Substitutions in a minibinder against a PC4 domain protein

The target was a transcriptional coactivator p15 (PC4) C-terminal domain-containing protein from unclassified Elusimicrobiota.

Target sequence, possibly a single domain of the protein: MNSTLVDKVVKNKLEEIWVSALRNNLVDIRIYFYFPNQPEPKPTKKGIWISFKHIPKLIQAFEKLIANPEALVDVELKSDKKSQLRTYSAKYDNKNLVHIRQFYLKAGEFAPGRGIAFPLDVLPRMIEALKKAAPLDGKV

Starting sequence of the 70-residue minibinder: QDFGGFASADDVLAYLEKQMKKRGIKPLDEDLKDTIKDVIESLADEASSPEETREQITALIENILEVLQQ

Predicted complex (target, then binder):
């Protein structure tokens, strides 16, 4: 038993974000893409594993962005000497995207690694999905 | 690595964007474009023959155009 699907969140016409509970108290949050002639979308490389213990702080950051979409949010969920797990908002092409992303130390600077991004209007459904996942801690 | 007659995943993307422009479809945002590039690369890596790669990349392009045209 490798995972339990918790929720599917529509991102756009070609993509969904799937939230799944994994063994070892982890949540997989991953972009799934609709390939032609397939009834279900397939996982992409865009995704991240997050400990269940970070879900409350992640939801709190998302609620702040819903309440004030122009807020500058950058929350460090976890950090060690070589890596940081962050959730943040960033503007690109006049659109605000919400990121959940791992950063890795490279040549003295933290550089972005694996993660996902989605528009602010996806936040309410992401919060719902994370709230559904939270009670599954220790039960997969 | 064979990309269905294209020299690279970027060339497949350029062709896709050209076809989108001809049909009046909004350009891909950079995040979706990056995802589609990864998908193209996965198709090229997993295909068992150049013919399969061409078929899958062609089908992918047509599907994206059809979905986004709506």
């Amino acid at each position: 038993m490798n995972s339990t699907l918790v929720d599917k969140v529509v991102k756009n016409k070609l993509e969904e974000i799937w939230v799944s509970a994994l063994r070892n108290n982890l949540v997989d949050i991953r972009i799934y893409f609709y390939f032609p002639n397939q009834p279900e979308p397939k996982p992409t490389k865009k995704g991240i594993w997050i400990s269940f213990k970070h879900i409350p702080k992640l939801i709190q950051a998302f609620e702040k962005l819903i309440a004030n979409p122009e807020a500058l949010v950058d929350v460090e969920l976890k950090s060690d000497k070589k890596s940081q797990l962050r959730t943040y908002s960033a503007k690109y092409d006049n659109k605000n995207l919400v990121h959940i992303r791992q950063f890795y130390l490279k040549a003295g600077e933290f550089a972005p690694g694996r993660g996902i991004a989605f528009p602010l209007d996806v936040l309410p459904r992401m919060i719902e999905a994370l709230k559904k996942a939270a009670p599954l801690d220790g039960k997969v | 690595q064979d990309f269905g007659g294209f020299a690279s995943a970027d060339d497949v993307l350029a062709y896709l964007e050209k076809q989108m422009k001809k049909r009046g479809i909004k350009p891909l945002d950079e995040d979706l474009k990056d995802t589609i590039k990864d998908v193209i690369e996965s198709l090229a890596d997993e295909a068992s023959s150049p013919e399969e790669t061409r078929e899958q990349i062609t089908a992918l392009i047509e599907n994206i155009l059809e979905v986004l045209q709506q």

All structures here were modeled rather than measured, so every effect on binding should be read as a prediction.

1. Asn63Asp changed a residue in the binder's third helix that rested against target Pro36. The variant ranked far worse than the starting design. It could not be placed reliably on the target, so its contacts were unknown. Since the two side chains are similar in size, the likely cost was a negative charge beside a nonpolar surface.

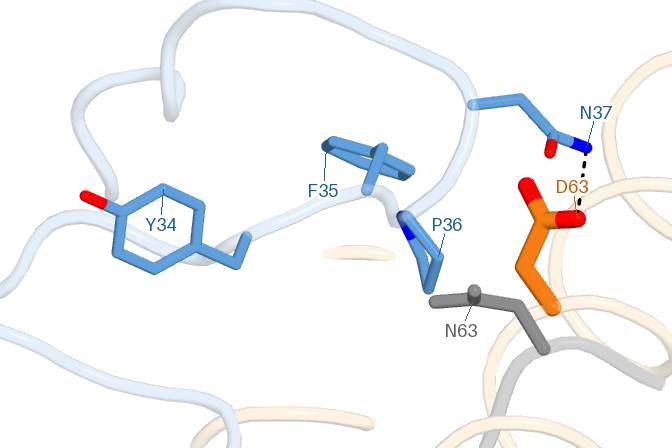
Asn63Asp, with the old side chain in gray, the new one in orange, and target Tyr34, Phe35, Pro36 and Asn37 in blue. Here and below, any dashes link polar atoms that lie close in one sampled model; some don't hold up in repeat predictions, and the text doesn't count them.

2. Ile64Glu replaced a helix 3 side chain that lay against target Leu14 and Phe33. Predicted binding was far weaker than for the starting design, and no dependable binding arrangement emerged. Burying a carboxylate against these hydrophobic residues would probably strip it of water without offering a polar partner.

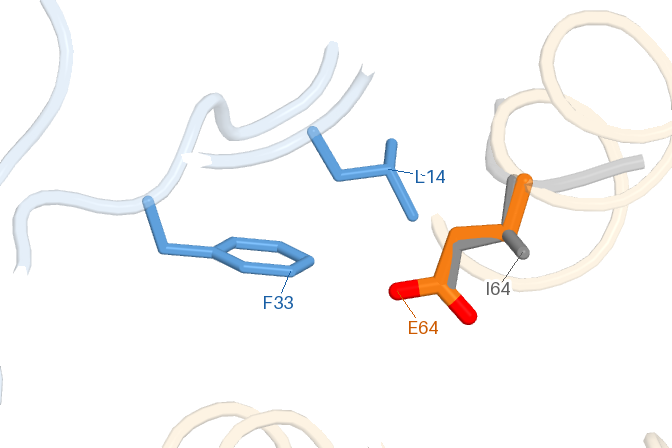
Ile64Glu beside target Leu14 and Phe33.

3. Thr35Glu altered a helix 2 residue that touched and hydrogen-bonded to target Glu15 and Lys46. This variant was a poorer predicted binder than the starting design. Its position on the target was uncertain, but the longer, charged side chain may have been repelled by Glu15 where a small hydroxyl suited both partners.

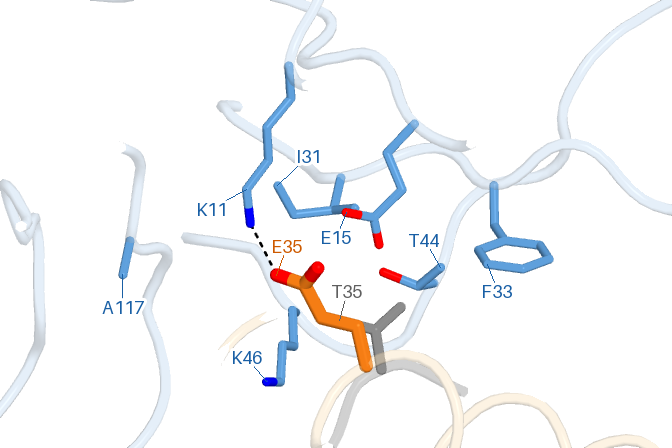
Thr35Glu among target residues including Glu15, Phe33 and Lys46.

4. Lys26Glu reversed the charge of a binder loop residue that had no lasting contact with the target. The variant ranked better and became the best design so far. Glu26 also stayed clear of the target, so contacts did not explain the gain. A more negative binder may have suited the lysine-rich target at long range.

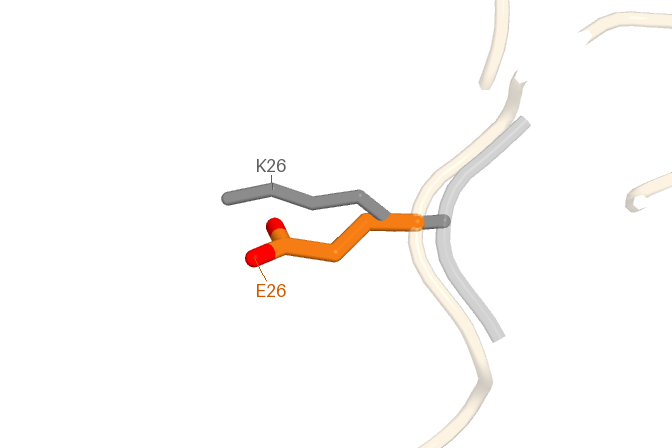
Lys26Glu, with no target residue near enough to be drawn.

5. Asp31Ser was made with Glu26 retained. In helix 2, Asp31 had formed salt bridges with target Lys11 and Lys46 and a backbone hydrogen bond to Lys46, while lying near the like charge of target Glu15. The variant ranked far worse. Ser31 hydrogen-bonded to target Lys11 and touched Ala117. Target Lys46 lost its contacts with binder Asp34 and its hydrogen bond with Thr35, pairing instead with Asp38, and binder Gln70 gained a backbone hydrogen bond to target Lys13. The charged network was apparently worth more than any relief from repulsion.

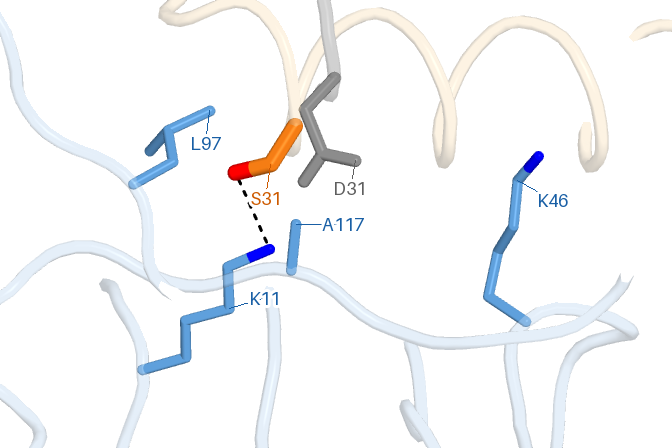
Asp31Ser with target Lys11, Lys46, Leu97 and Ala117.

6. Ile64Val shortened the helix 3 side chain that spanned target Leu14 and Phe33. The variant was predicted to bind more weakly than the best design so far. Val64 reached only Leu14, suggesting that it filled the hydrophobic site less well, although binder Gln70 gained a backbone hydrogen bond to target Lys13.

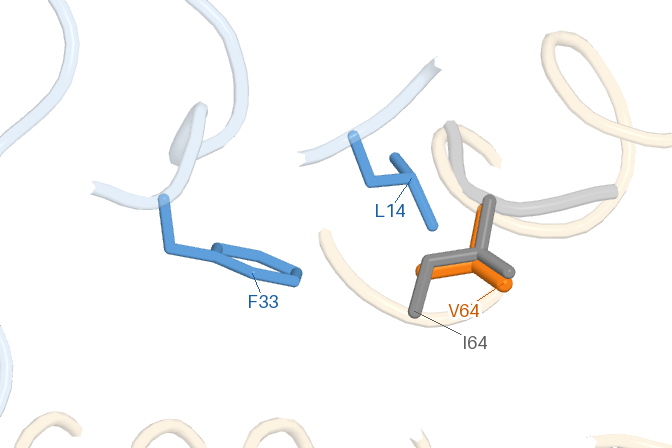
Ile64Val beside target Leu14 and Phe33.

7. Gln56Leu put a hydrophobic residue at a helix 3 position with no persistent target contact. It ranked worse. The leucine found no partner either, and the only addition was a backbone hydrogen bond from binder Gln70 to target Lys13, which left the decline unexplained.

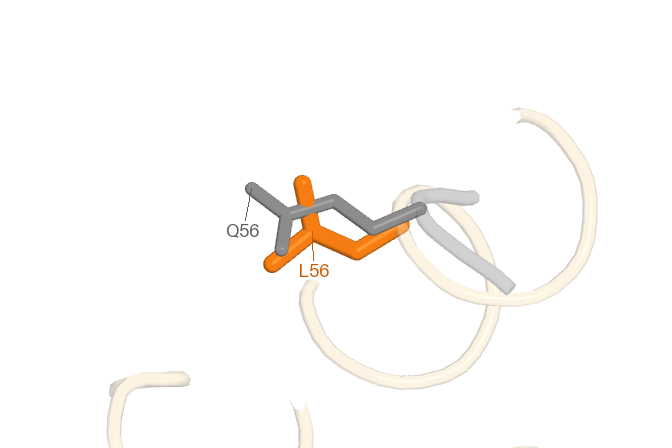
Gln56Leu, with no target residue within drawing distance.

8. Asp38Ala removed a helix 2 carboxylate that only grazed target Lys45. The result was a poorer predicted binder. Ala38 made no consistent contact, and binder Asp34 no longer lay snugly against target Lys46. Even a loosely placed acid may have helped attract these neighboring lysines.

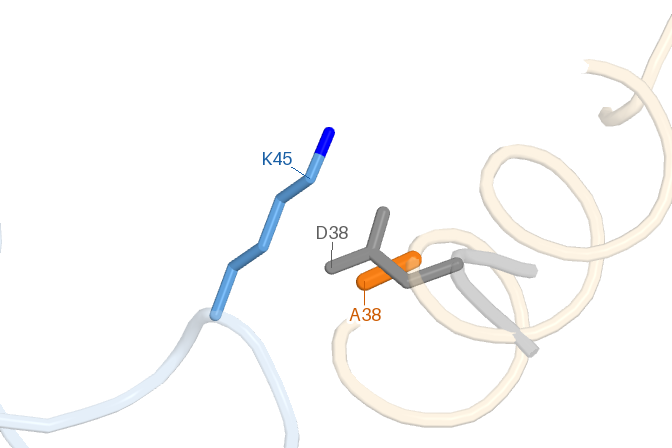
Asp38Ala near target Lys45.

9. Leu43Tyr enlarged a helix 2 residue that sat against target Phe35. The variant ranked worse than the best design so far. The binder shifted on the target, with Tyr43 touching and hydrogen-bonding to target Glu15 and Lys46. The larger, more polar side chain probably fitted the leucine's site badly, and its new bonds did not appear to compensate.

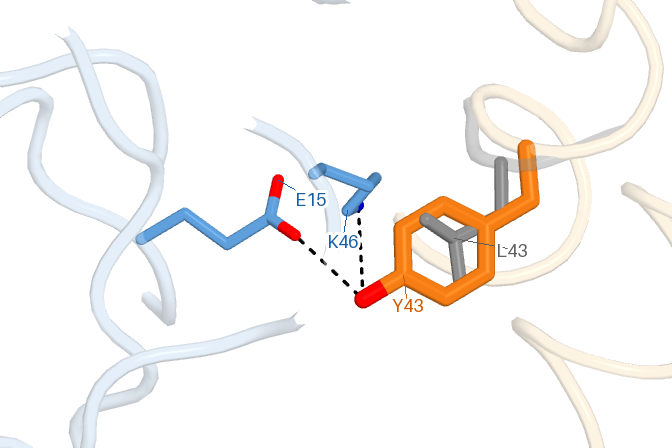
Leu43Tyr with target Glu15 and Lys46, the previous binder superimposed on the new pose.

10. Asn63Asp was tried again, now alongside Glu26, replacing the helix 3 amide that met target Pro36. Binding was predicted to be far weaker. Asp63 only brushed target Tyr34 and Pro36, while binder Leu60 gained contact with Pro36. This supported the inference that the patch accommodated a carboxylate poorly.

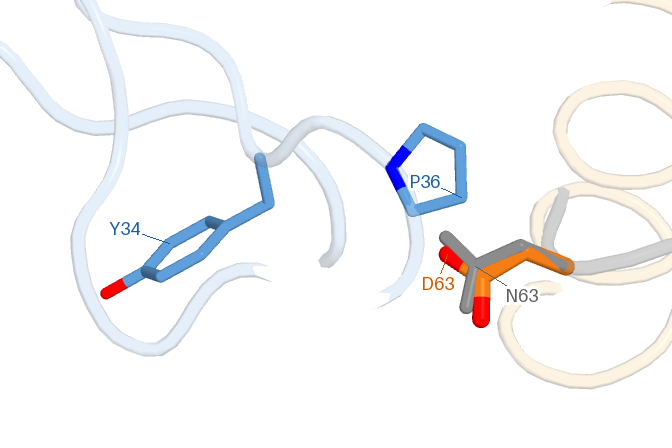
Asn63Asp beside target Tyr34 and Pro36.

11. Leu60Asn placed a polar amide in helix 3 where leucine had leaned on target Phe33. The variant was a far poorer predicted binder. Asn60 touched target Pro36 instead, binder Leu43 lost target Phe35, and binder Ala59 lost Pro36. Although binder Gln70 gained its backbone hydrogen bond to target Lys13, the hydrophobic center of the interface seemed to have loosened.

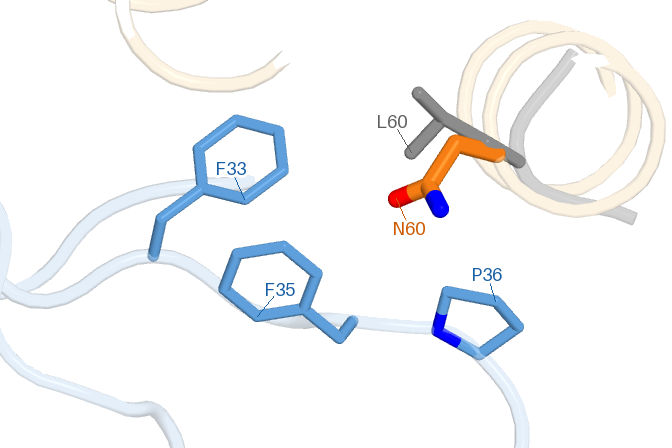
Leu60Asn with target Phe33, Phe35 and Pro36.

12. Ser42Tyr replaced a small helix 2 residue that had no regular contact with the target. Predicted to bind more tightly, Lys26Glu/Ser42Tyr became the best design so far. Tyr42 lay against target Phe35, while binder Ile64 lost contact with target Phe33. The ring probably extended the interface over aromatic surface that serine could not reach.

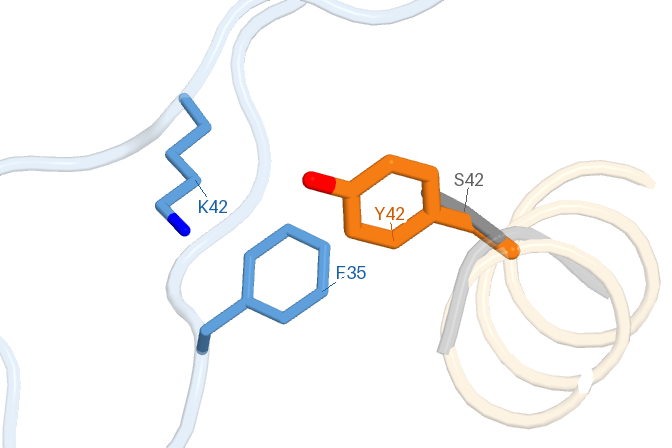
Ser42Tyr of the binder with target Phe35 and Lys42.

13. Val67Phe enlarged a residue near the end of helix 3 that touched target Lys13 and Leu14. It ranked far worse than Lys26Glu/Ser42Tyr. Phe67 kept Leu14 but exchanged Lys13 for target Tyr34. Binder Thr35 and Ile64 gained contact with target Glu15 and Phe33, respectively, and binder Asn63 hydrogen-bonded to the Tyr34 backbone. These contacts did not explain so large a decline, though the ring may have been too bulky.

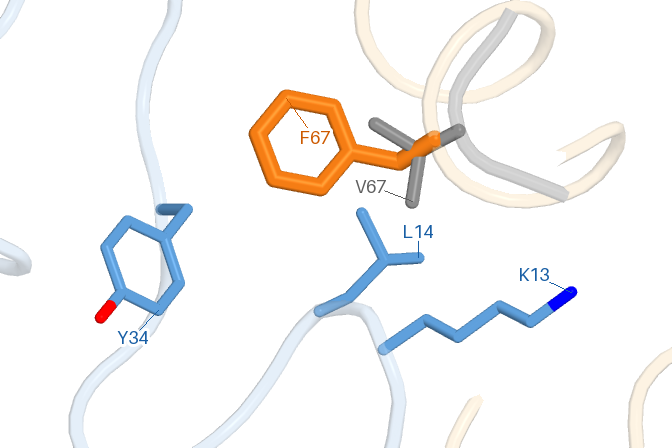
Val67Phe with target Lys13, Leu14 and Tyr34.

14. Leu60Met exchanged the helix 3 leucine, by then in contact with target Phe33 and Pro36, for an unbranched hydrophobic residue. The variant was predicted to bind far more weakly. Met60 merely skimmed Pro36, and binder Leu68 lost target Lys13, although binder Thr35 and Ile64 settled against target Lys46 and Phe33, respectively. Both asparagine and methionine at position 60 had lost Phe33, suggesting that leucine's shape mattered as well as its hydrophobicity.

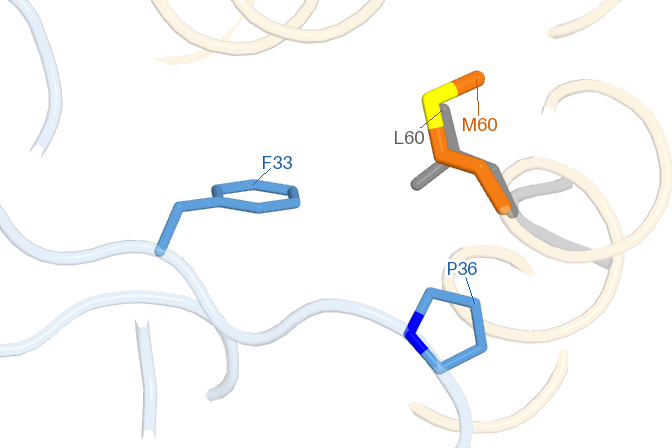
Leu60Met beside target Phe33 and Pro36.

15. Asp31Ser was repeated on Lys26Glu/Ser42Tyr, where the helix 2 aspartate still bridged target Lys11 and Lys46. The variant ranked worse. Ser31 only hydrogen-bonded to Lys11, and Lys46 again traded its bonds with binder Asp34 and Thr35 for a salt bridge with Asp38. Binder Thr35 gained contact with target Glu15 and Phe33, while binder Leu68 lost target Lys13. The recurring rearrangement suggested that Asp31 held Lys46 in place for its neighbors.

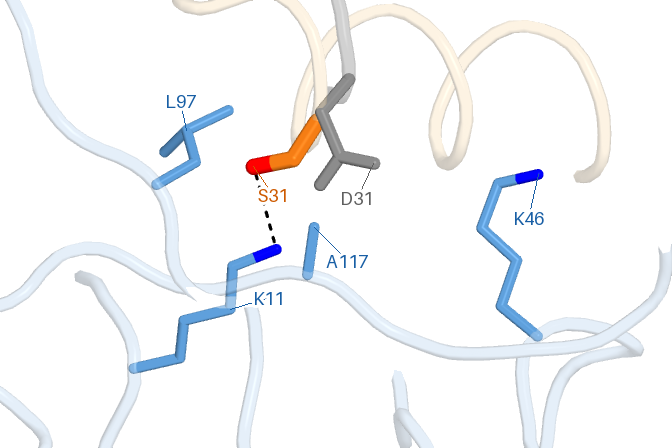
Asp31Ser among target Lys11, Lys46, Leu97 and Ala117.

16. Asn63His introduced an imidazole ring at the helix 3 position adjoining target Pro36. The variant was a better predicted binder, and the substitution was kept. His63 lay along target Tyr34, Phe35 and Pro36 and hydrogen-bonded to the Tyr34 backbone. Unlike aspartate, histidine can readily stay neutral and donate a hydrogen bond, and its ring probably covered this loop better than asparagine did.

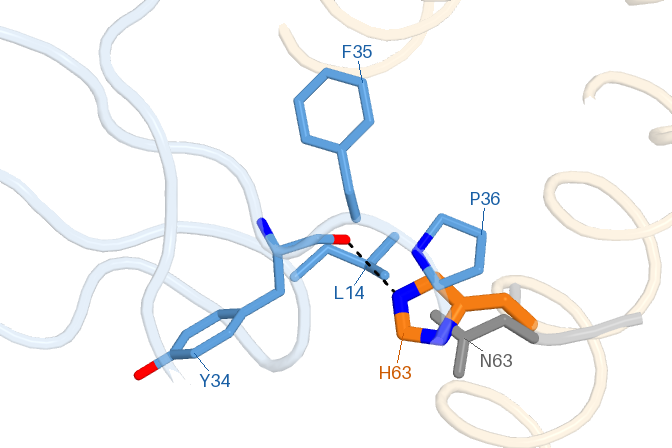
Asn63His with target Leu14, Tyr34, Phe35 and Pro36.

The best design overall, Lys26Glu/Ser42Tyr/Asn63His, ranked far better than the starting design, and its interface was predicted with confidence.

Final sequence: QDFGGFASADDVLAYLEKQMKKRGIEPLDEDLKDTIKDVIEYLADEASSPEETREQITALIEHILEVLQQ

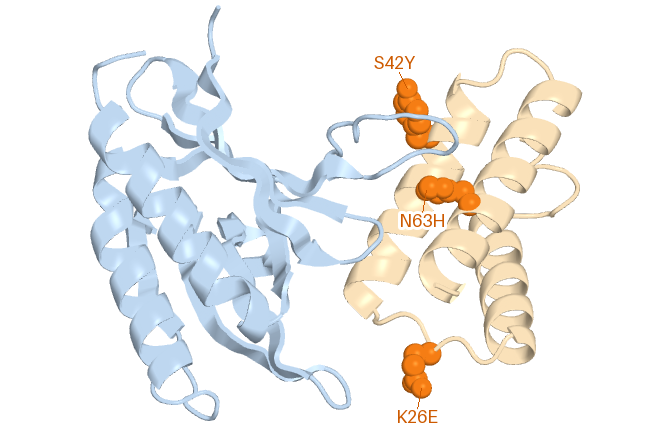
The final complex, with the target in pale blue, the binder in pale orange and the side chains that differ from the start as orange spheres.

The predictions favored a binder whose second and third helices covered target Leu14, Phe33, Phe35 and Pro36 with closely fitted hydrophobic side chains. On the binder, that meant leucine at 43 and 60, isoleucine at 64 and valine at 67, supported by Leu32, Ile36, Val39, Ala59 and Leu68, which were never varied. Rings were favored where they could add coverage, as with tyrosine at 42 and a hydrogen-bonding histidine at 63.

Opposite target Lys11, Lys45 and Lys46, the predictions favored keeping the binder's aspartates at 31 and 38, alongside the unvaried Asp34, with a small neutral threonine at 35 next to target Glu15. Glutamate was also preferred to lysine at binder position 26, away from the interface. The predictions disfavored negative charge at binder positions 35, 63 and 64, aromatic replacements at 43 and 67, asparagine at 60 and leucine at 56. Even the conservative substitutions Leu60Met and Ile64Val weakened predicted binding, so the hydrophobic face appeared to need the matching shape as well as the matching chemistry.